The target here is a SiaC family regulatory phosphoprotein domain-containing protein from Cytophagales, and the binder is an antibody Fv. Residues are numbered sequentially along each chain.

Target sequence: MLRPLHLERKPDTPAVKFDLNGTLSVAGRSLPENAESFYKPLIDWVDRYADTAEPAVTVLTIELEYFNSSSVKQILMILLKLEELHRKEGKEVQVIWSYNQDDELMEMKGREMESLIDLPFSMQAYSL

Starting binder, heavy then light: VH: EVKLEESGGGLVQPGGSMKLSCAASGFDISKMIIDWVRQSPEKGLEWVAEITRVLDRLAIHYAESVKGRFTVSRDDSKSSVYLQMNSLRAEDTGIYYCSGFVYDYWGQGTLVTVSA VL: QVVLTQSPGIMSASPGEKVTITCSASSSVSSMYWFQQKPGTSPKLWIYSTSKLASGVPARFRGSGSGTSYSLTISRMEAEDAATYYCQQQYTTPKTFGGGTKLEIK

Co-folded model of the target and the binder:
Amino acid sequence: MLRPLHLERKPDTPAVKFDLNGTLSVAGRSLPENAESFYKPLIDWVDRYADTAEPAVTVLTIELEYFNSSSVKQILMILLKLEELHRKEGKEVQVIWSYNQDDELMEMKGREMESLIDLPFSMQAYSL
Amino acid sequence: EVKLEESGGGLVQPGGSMKLSCAASGFDISKMIIDWVRQSPEKGLEWVAEITRVLDRLAIHYAESVKGRFTVSRDDSKSSVYLQMNSLRAEDTGIYYCSGFVYDYWGQGTLVTVSA
Amino acid sequence: QVVLTQSPGIMSASPGEKVTITCSASSSVSSMYWFQQKPGTSPKLWIYSTSKLASGVPARFRGSGSGTSYSLTISRMEAEDAATYYCQQQYTTPKTFGGGTKLEIK
Repeated sequence: MLRPLHLERKPDTPAVKFDLNGTLSVAGRSLPENAESFYKPLIDWVDRYADTAEPAVTVLTIELEYFNSSSVKQILMILLKLEELHRKEGKEVQVIWSYNQDDELMEMKGREMESLIDLPFSMQAYSL
Repeated sequence: EVKLEESGGGLVQPGGSMKLSCAASGFDISKMIIDWVRQSPEKGLEWVAEITRVLDRLAIHYAESVKGRFTVSRDDSKSSVYLQMNSLRAEDTGIYYCSGFVYDYWGQGTLVTVSA
Repeated sequence: QVVLTQSPGIMSASPGEKVTITCSASSSVSSMYWFQQKPGTSPKLWIYSTSKLASGVPARFRGSGSGTSYSLTISRMEAEDAATYYCQQQYTTPKTFGGGTKLEIK
């Protein structure tokens, strides 16, 4: 039986809130020493969620101040699993990519992810 | 099933005010990405405003043509998003749609006519 | 603001014809969205992220393009495809729509 996945934010790893109602979020900083170990439970959770998801709509919010190159592949794997869900009849997935309006690199990373993934993105700039 | 329904349109004089509602059923509207889009014969489809929940905060953006005159708000207890329109002009005339989840869901529209 | 110019503004096609509608952006965008609208109804999301068909959209539709040049293609025109088609960019605020292409059946 799949349960919500909640991880507290730490200085070098993001807060995670994956709920069965279709509201998913990853927020903070992603600088894990071992990105594969940190993200494995997230990827496994999303894989199981995509198989059995009850909500018609799933929204993933990504709001990262920073993420290192080893996190890129792991985030992409999460998005690819959700892309599989999006293809199922009666299911849809949408991504909110939230970034500081002054962070051109983070904006570019979001648009790069959007170009690689067949999911609708909402690019959301914020100010401090 | 997710449904959106607009209401509150009608006839109003230039300089007047009007408040549109977008009621949602089948999903928690506080978690939707909601856009207001209007349509007229002269301008076609025109994006007006958006309201999106990002984590614990609201992100709200307006088209330049309505900034300072229109305000988006929401009331979670009524599962509704609102568009308060002030200082209305003839060029604001059109059918107003609310649309959800990056335009995947649309209401039927409500007509706003600004005429002296 | 990114201006989208659709071409043609109006066209007719016979059943079975290939149809191509173009959308040109005044500056580069990362993707294009397409909407179908029939008289008296709300717009419907038809193609998102340049090439992905929205739910329920027939496989005869195809979206393509990059940079400043995008298109919507119908491989074989059907009577039910008669509608107005709008392109939209969401790369920069304000989000902007093209002027529409009215597609009629002969």

Every structure and every binding call below was computed by structure prediction; nothing was measured at the bench.

R to Y at position 57 and F to W at position 27, both on the heavy chain: predicted binding was far down vs. the starting design, which stayed the working design. Heavy R57, in the second CDR loop, had formed a salt bridge with target E63, hydrogen-bonded to S98 and packed against Y126. Heavy F27 had no steady contact. Neither new side chain could be placed reliably, but tyrosine has no positive charge to offer E63, which probably hurt.

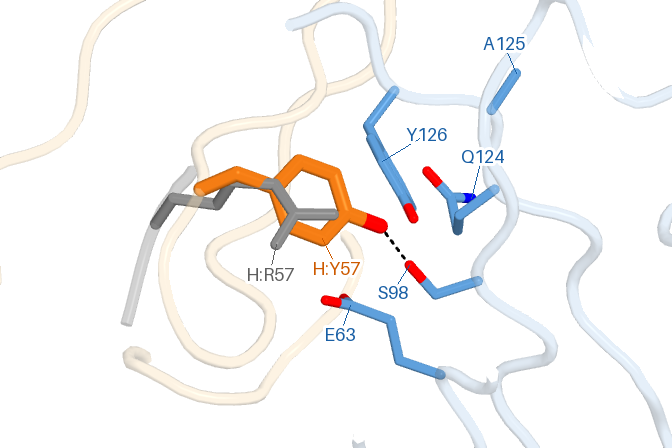
Close-up of heavy R to Y at position 57, with the old side chain in gray, the new one in orange and target residues E63, S98, Q124, A125 and Y126 in blue. The close-ups each come from a single predicted structure, whose polar contacts are dashed; the text counts only contacts that most of the models share.

The next mutant paired heavy E to M at position 50 with light Y to W at position 91. Verdict: predicted to be strongly destabilizing for binding, so it was dropped. Heavy E50, in the second CDR loop, had hydrogen-bonded to target Q124; M50 only packed against it. Light W91, in the third CDR loop, kept the tyrosine's packing on R111 and its backbone hydrogen bond there. The lost polar contact at Q124 may have contributed, though the tryptophan can't be ruled out.

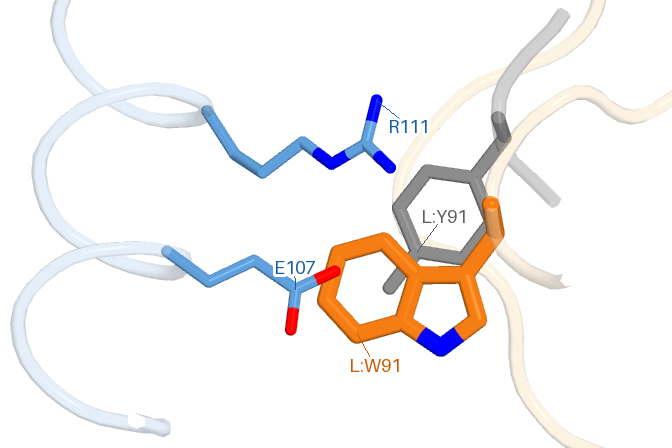
Close-up of light Y to W at position 91, with target residues E107 and R111.

With heavy R to E at position 57, heavy F to Y at position 101 and light Y to W at position 91 combined, the binder was predicted to bind the target far less readily, and the working design was unchanged. Heavy F101, in the third CDR loop, had packed on target V57 and Q94, with a backbone hydrogen bond to Q94. None of the three new side chains had a trustworthy placement. The likeliest problem on charge grounds was E57, an acid where arginine had faced the acidic E63.

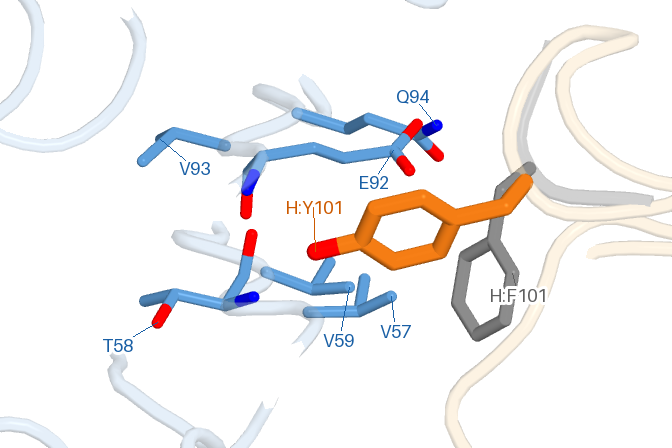
Close-up of heavy F to Y at position 101, laid onto the earlier design's pose, with target residues V57, T58, V59, E92, V93 and Q94.

Heavy I to M at position 33, heavy T to E at position 52 and light Y to I at position 33, compared with the working design, were together predicted to reduce affinity for the target sharply. They were not kept. Heavy I33 (first CDR loop) had packed on target I96 and S122, and heavy T52 (second loop) on I96 and Q124. Light Y33 had made only marginal contact with E114 and F121. The new contacts couldn't be read, but a charged glutamate is a poor match for the greasy I96.

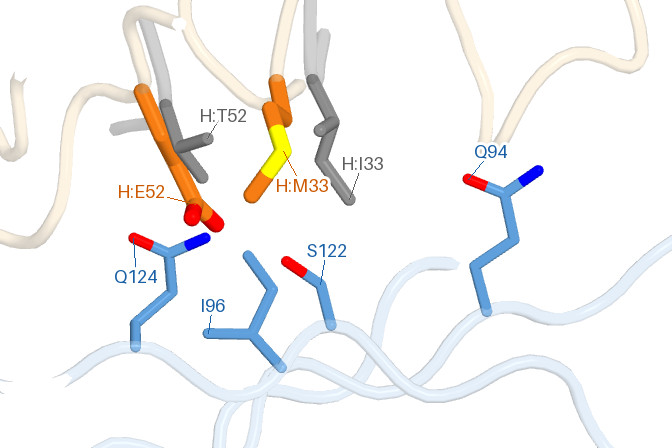
Close-up of heavy I to M at position 33 and heavy T to E at position 52, laid onto the earlier design's pose, with target residues Q94, I96, S122 and Q124.

Heavy T to W at position 52 with light Y to M at position 33: predicted binding was again far down vs. the working design, which stood. The starting contacts were those just described, and again the model gave no dependable view of the replacements. Tryptophan is much bigger than threonine, so crowding against I96 and Q124 is a reasonable suspicion, no more than that.

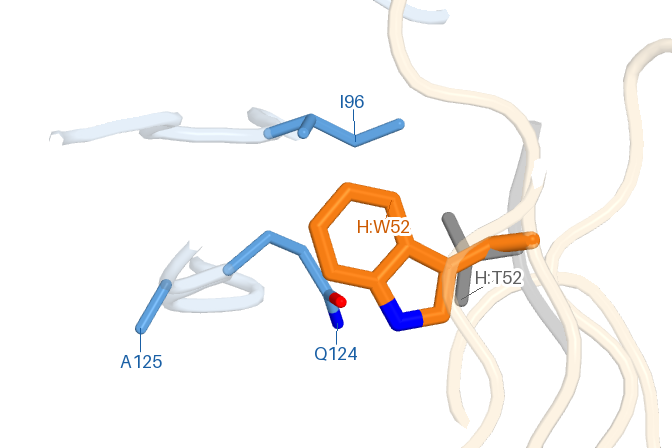
Close-up of heavy T to W at position 52, laid onto the earlier design's pose, with target residues I96, Q124 and A125.

Then came a mutant with heavy D to F at position 104 and light S to E at position 49. Verdict: predicted to be roughly neutral for binding, so the working design stayed. Heavy D104, in the third CDR loop, had sat close to target E92, acid near acid. F104 packed on E92 and P120 instead. Light E49, in the second CDR loop, packed on E114 and P120 and hydrogen-bonded to the backbone of F121, but lay near the acidic E114. One like-charge clash may simply have been swapped for another.

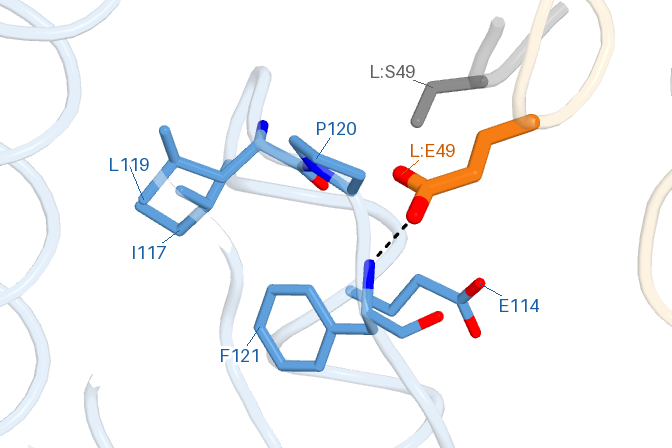
Close-up of light S to E at position 49, with target residues E114, I117, L119, P120 and F121.

With heavy T to V at position 52 and heavy Y to F at position 105, the binder was predicted to bind the target more readily, and this pair became the new working design. V52 kept the packing on target I96 and Q124. Heavy F105, in the third CDR loop, gave up the tyrosine's hydrogen bond to E92 and packed on V57. Both replacements removed a hydroxyl, which plausibly suits these nonpolar neighbors, but the two were never separated.

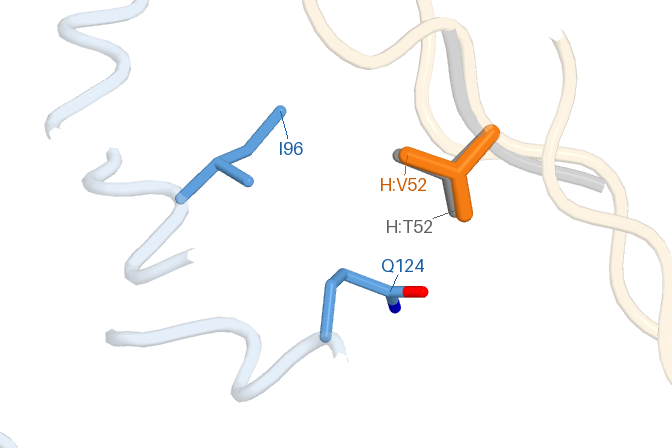
Close-up of heavy T to V at position 52, with target residues I96 and Q124.

Heavy V to T at position 54 and heavy D to T at position 104, compared with the working design, were predicted to leave affinity for the target about the same. They were not carried forward. T54, in the second CDR loop, still packed on target I96 and Q124. T104 still packed on E92, now without the like charge. Elsewhere, heavy R57 lost its hydrogen bond to S98, which may have offset that relief.

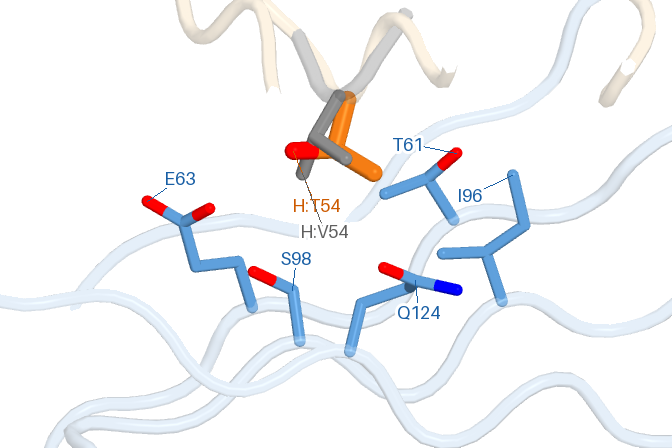
Close-up of heavy V to T at position 54, with target residues T61, E63, I96, S98 and Q124.

Heavy I to V at position 33, heavy D to Y at position 104 and light Y to S at position 91: predicted binding was about flat vs. the working design, which was retained. Heavy V33 packed on target Q94 rather than I96, and Y104 packed on E92 without the aspartate's charge. Light S91 kept the backbone hydrogen bond to R111 but lost the side-chain packing. Heavy F101 gained packing on E92 and V93 while losing its backbone hydrogen bond to Q94. Gains and losses looked mixed, in keeping with the flat call.

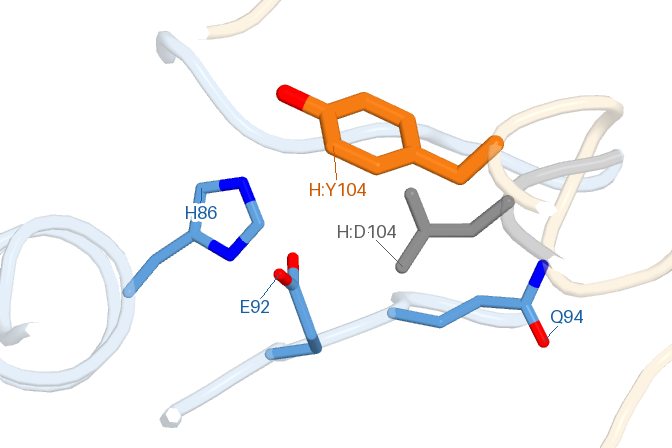
Close-up of heavy D to Y at position 104, with target residues H86, E92 and Q94.

Next were two replacements in the light chain's third CDR loop, Y to H at position 91 and T to L at position 93. Verdict: predicted to be stabilizing for binding, and both went into the working design. H91 made the same listed contacts with target R111 as the tyrosine had, and position 93 had no steady contact before or after. Light S30 added packing on R111, but heavy F101 lost its backbone hydrogen bond to Q94. The contacts don't really explain this gain.

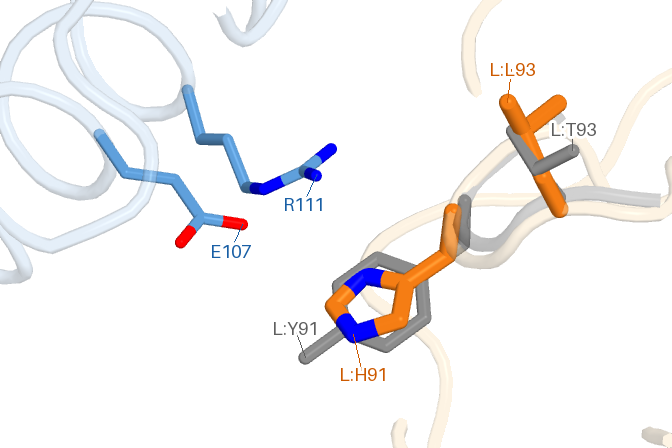
Close-up of light Y to H at position 91 and light T to L at position 93, with target residues E107 and R111.

With heavy R to K at position 57 and light H back to Y at position 91, the binder was predicted to bind the target far less readily, so the working design held. Light Y91 kept the contacts with target R111. Heavy K57 had only a glancing contact with E63, where R57 had made a salt bridge plus a hydrogen bond to S98. Keeping the positive charge was apparently not enough without those contacts.

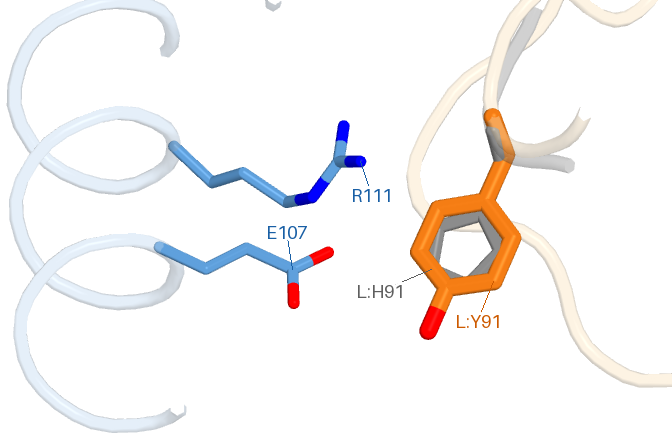
Close-up of light H to Y at position 91, with target residues E107 and R111.

Heavy E to Q at position 50, light S to E at position 30 and light K to E at position 52, compared with the working design, were predicted to reduce affinity for the target greatly, and were discarded. Heavy Q50 actually hydrogen-bonded to target Q124. Light E30, in the first CDR loop, lost the serine's hydrogen bond to R111. Light K52, in the second, had hydrogen-bonded to the backbone of E114, S115 and I117; E52 lost all three and sat near the acidic D118. That like-charge pairing is a plausible culprit, though not an isolated one.

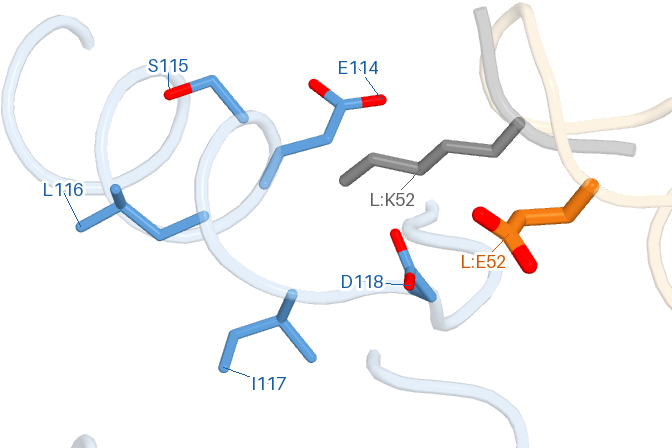
Close-up of light K to E at position 52, with target residues E114, S115, L116, I117 and D118.

Heavy V to N at position 54 with light H to D at position 91: predicted binding was far down vs. the working design, which stayed put. Light D91 formed a salt bridge with target R111, and heavy N54 hydrogen-bonded to S98. But N54 no longer packed on I96 and Q124, as both valine and threonine had. Losing that packing to a more polar side chain may have cost more than the new polar contacts returned.

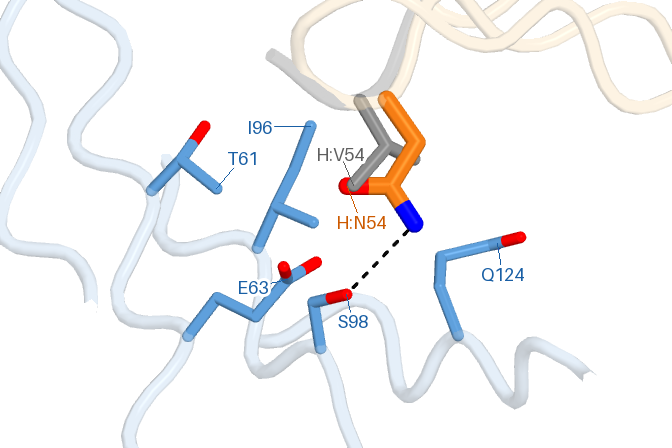
Close-up of heavy V to N at position 54, with target residues T61, E63, I96, S98 and Q124.

Another mutant combined three heavy-chain replacements: M to L at position 32, I to V at position 34 and D to S at position 104. Verdict: predicted to be stabilizing for binding, and it became the working design. L32 and V34, in the first CDR loop, had no steady target contact. S104 swapped a like-charge approach to target E92 for a hydrogen bond with it. F, T and Y at 104 had also removed the charge, in mixed company, without a predicted gain, so the hydrogen bond may be what matters.

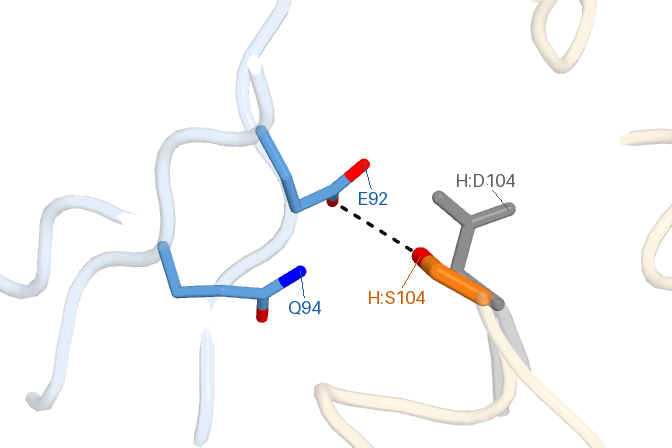
Close-up of heavy D to S at position 104, with target residues E92 and Q94.

That last mutant was the overall best, predicted to bind far better than the starting design. It carries L32, V34, V52, S104 and F105 on the heavy chain, and H91 and L93 on the light.

Final binder, heavy then light: VH: EVKLEESGGGLVQPGGSMKLSCAASGFDISKLIVDWVRQSPEKGLEWVAEIVRVLDRLAIHYAESVKGRFTVSRDDSKSSVYLQMNSLRAEDTGIYYCSGFVYSFWGQGTLVTVSA VL: QVVLTQSPGIMSASPGEKVTITCSASSSVSSMYWFQQKPGTSPKLWIYSTSKLASGVPARFRGSGSGTSYSLTISRMEAEDAATYYCQQQHTLPKTFGGGTKLEIK

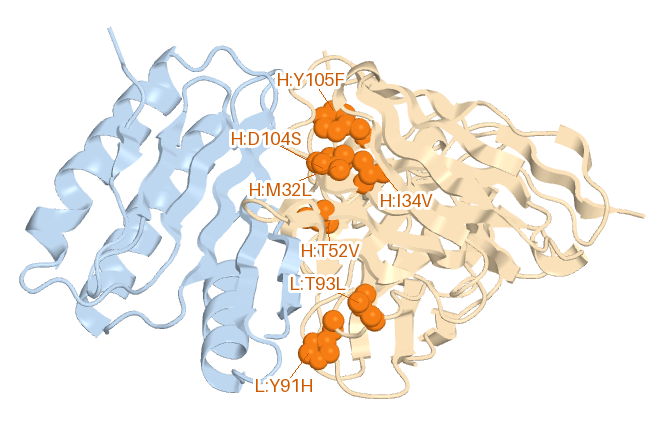
The whole final complex, with the target in pale blue, the binder in pale orange and the side chains that differ from the start as orange spheres.

So what does this target want? The predictions favor a heavy chain with arginine at 57, bridging target E63 and reaching S98; Y, E and K there all appeared in much weaker mutants, always alongside other changes. Around target I96 and Q124, they favor compact side chains: valine at heavy 52 and valine, or perhaps threonine, at 54. Avoid charge or great bulk at 52 and asparagine at 54. Heavy F101 belongs against V57 and Q94, and F105 looks preferable to tyrosine, though it was only tried together with V52. Near the acidic E92, a small hydrogen-bonding serine at heavy 104 looks better than aspartate. Heavy E50 is best left alone for its hydrogen bond to Q124, with the caveat that its replacements were never tested by themselves.

On the light chain, keep lysine at 52 beside target D118 and avoid an acid there. Keep serine at 30 for R111. Histidine at 91 is the favored partner for R111, but its benefit was never separated from that of L93; tryptophan and aspartate at 91 appeared only in much weaker mutants. Broadly, match the target's acidic spots with positive or neutral polar groups, and keep the I96 patch small and nonpolar.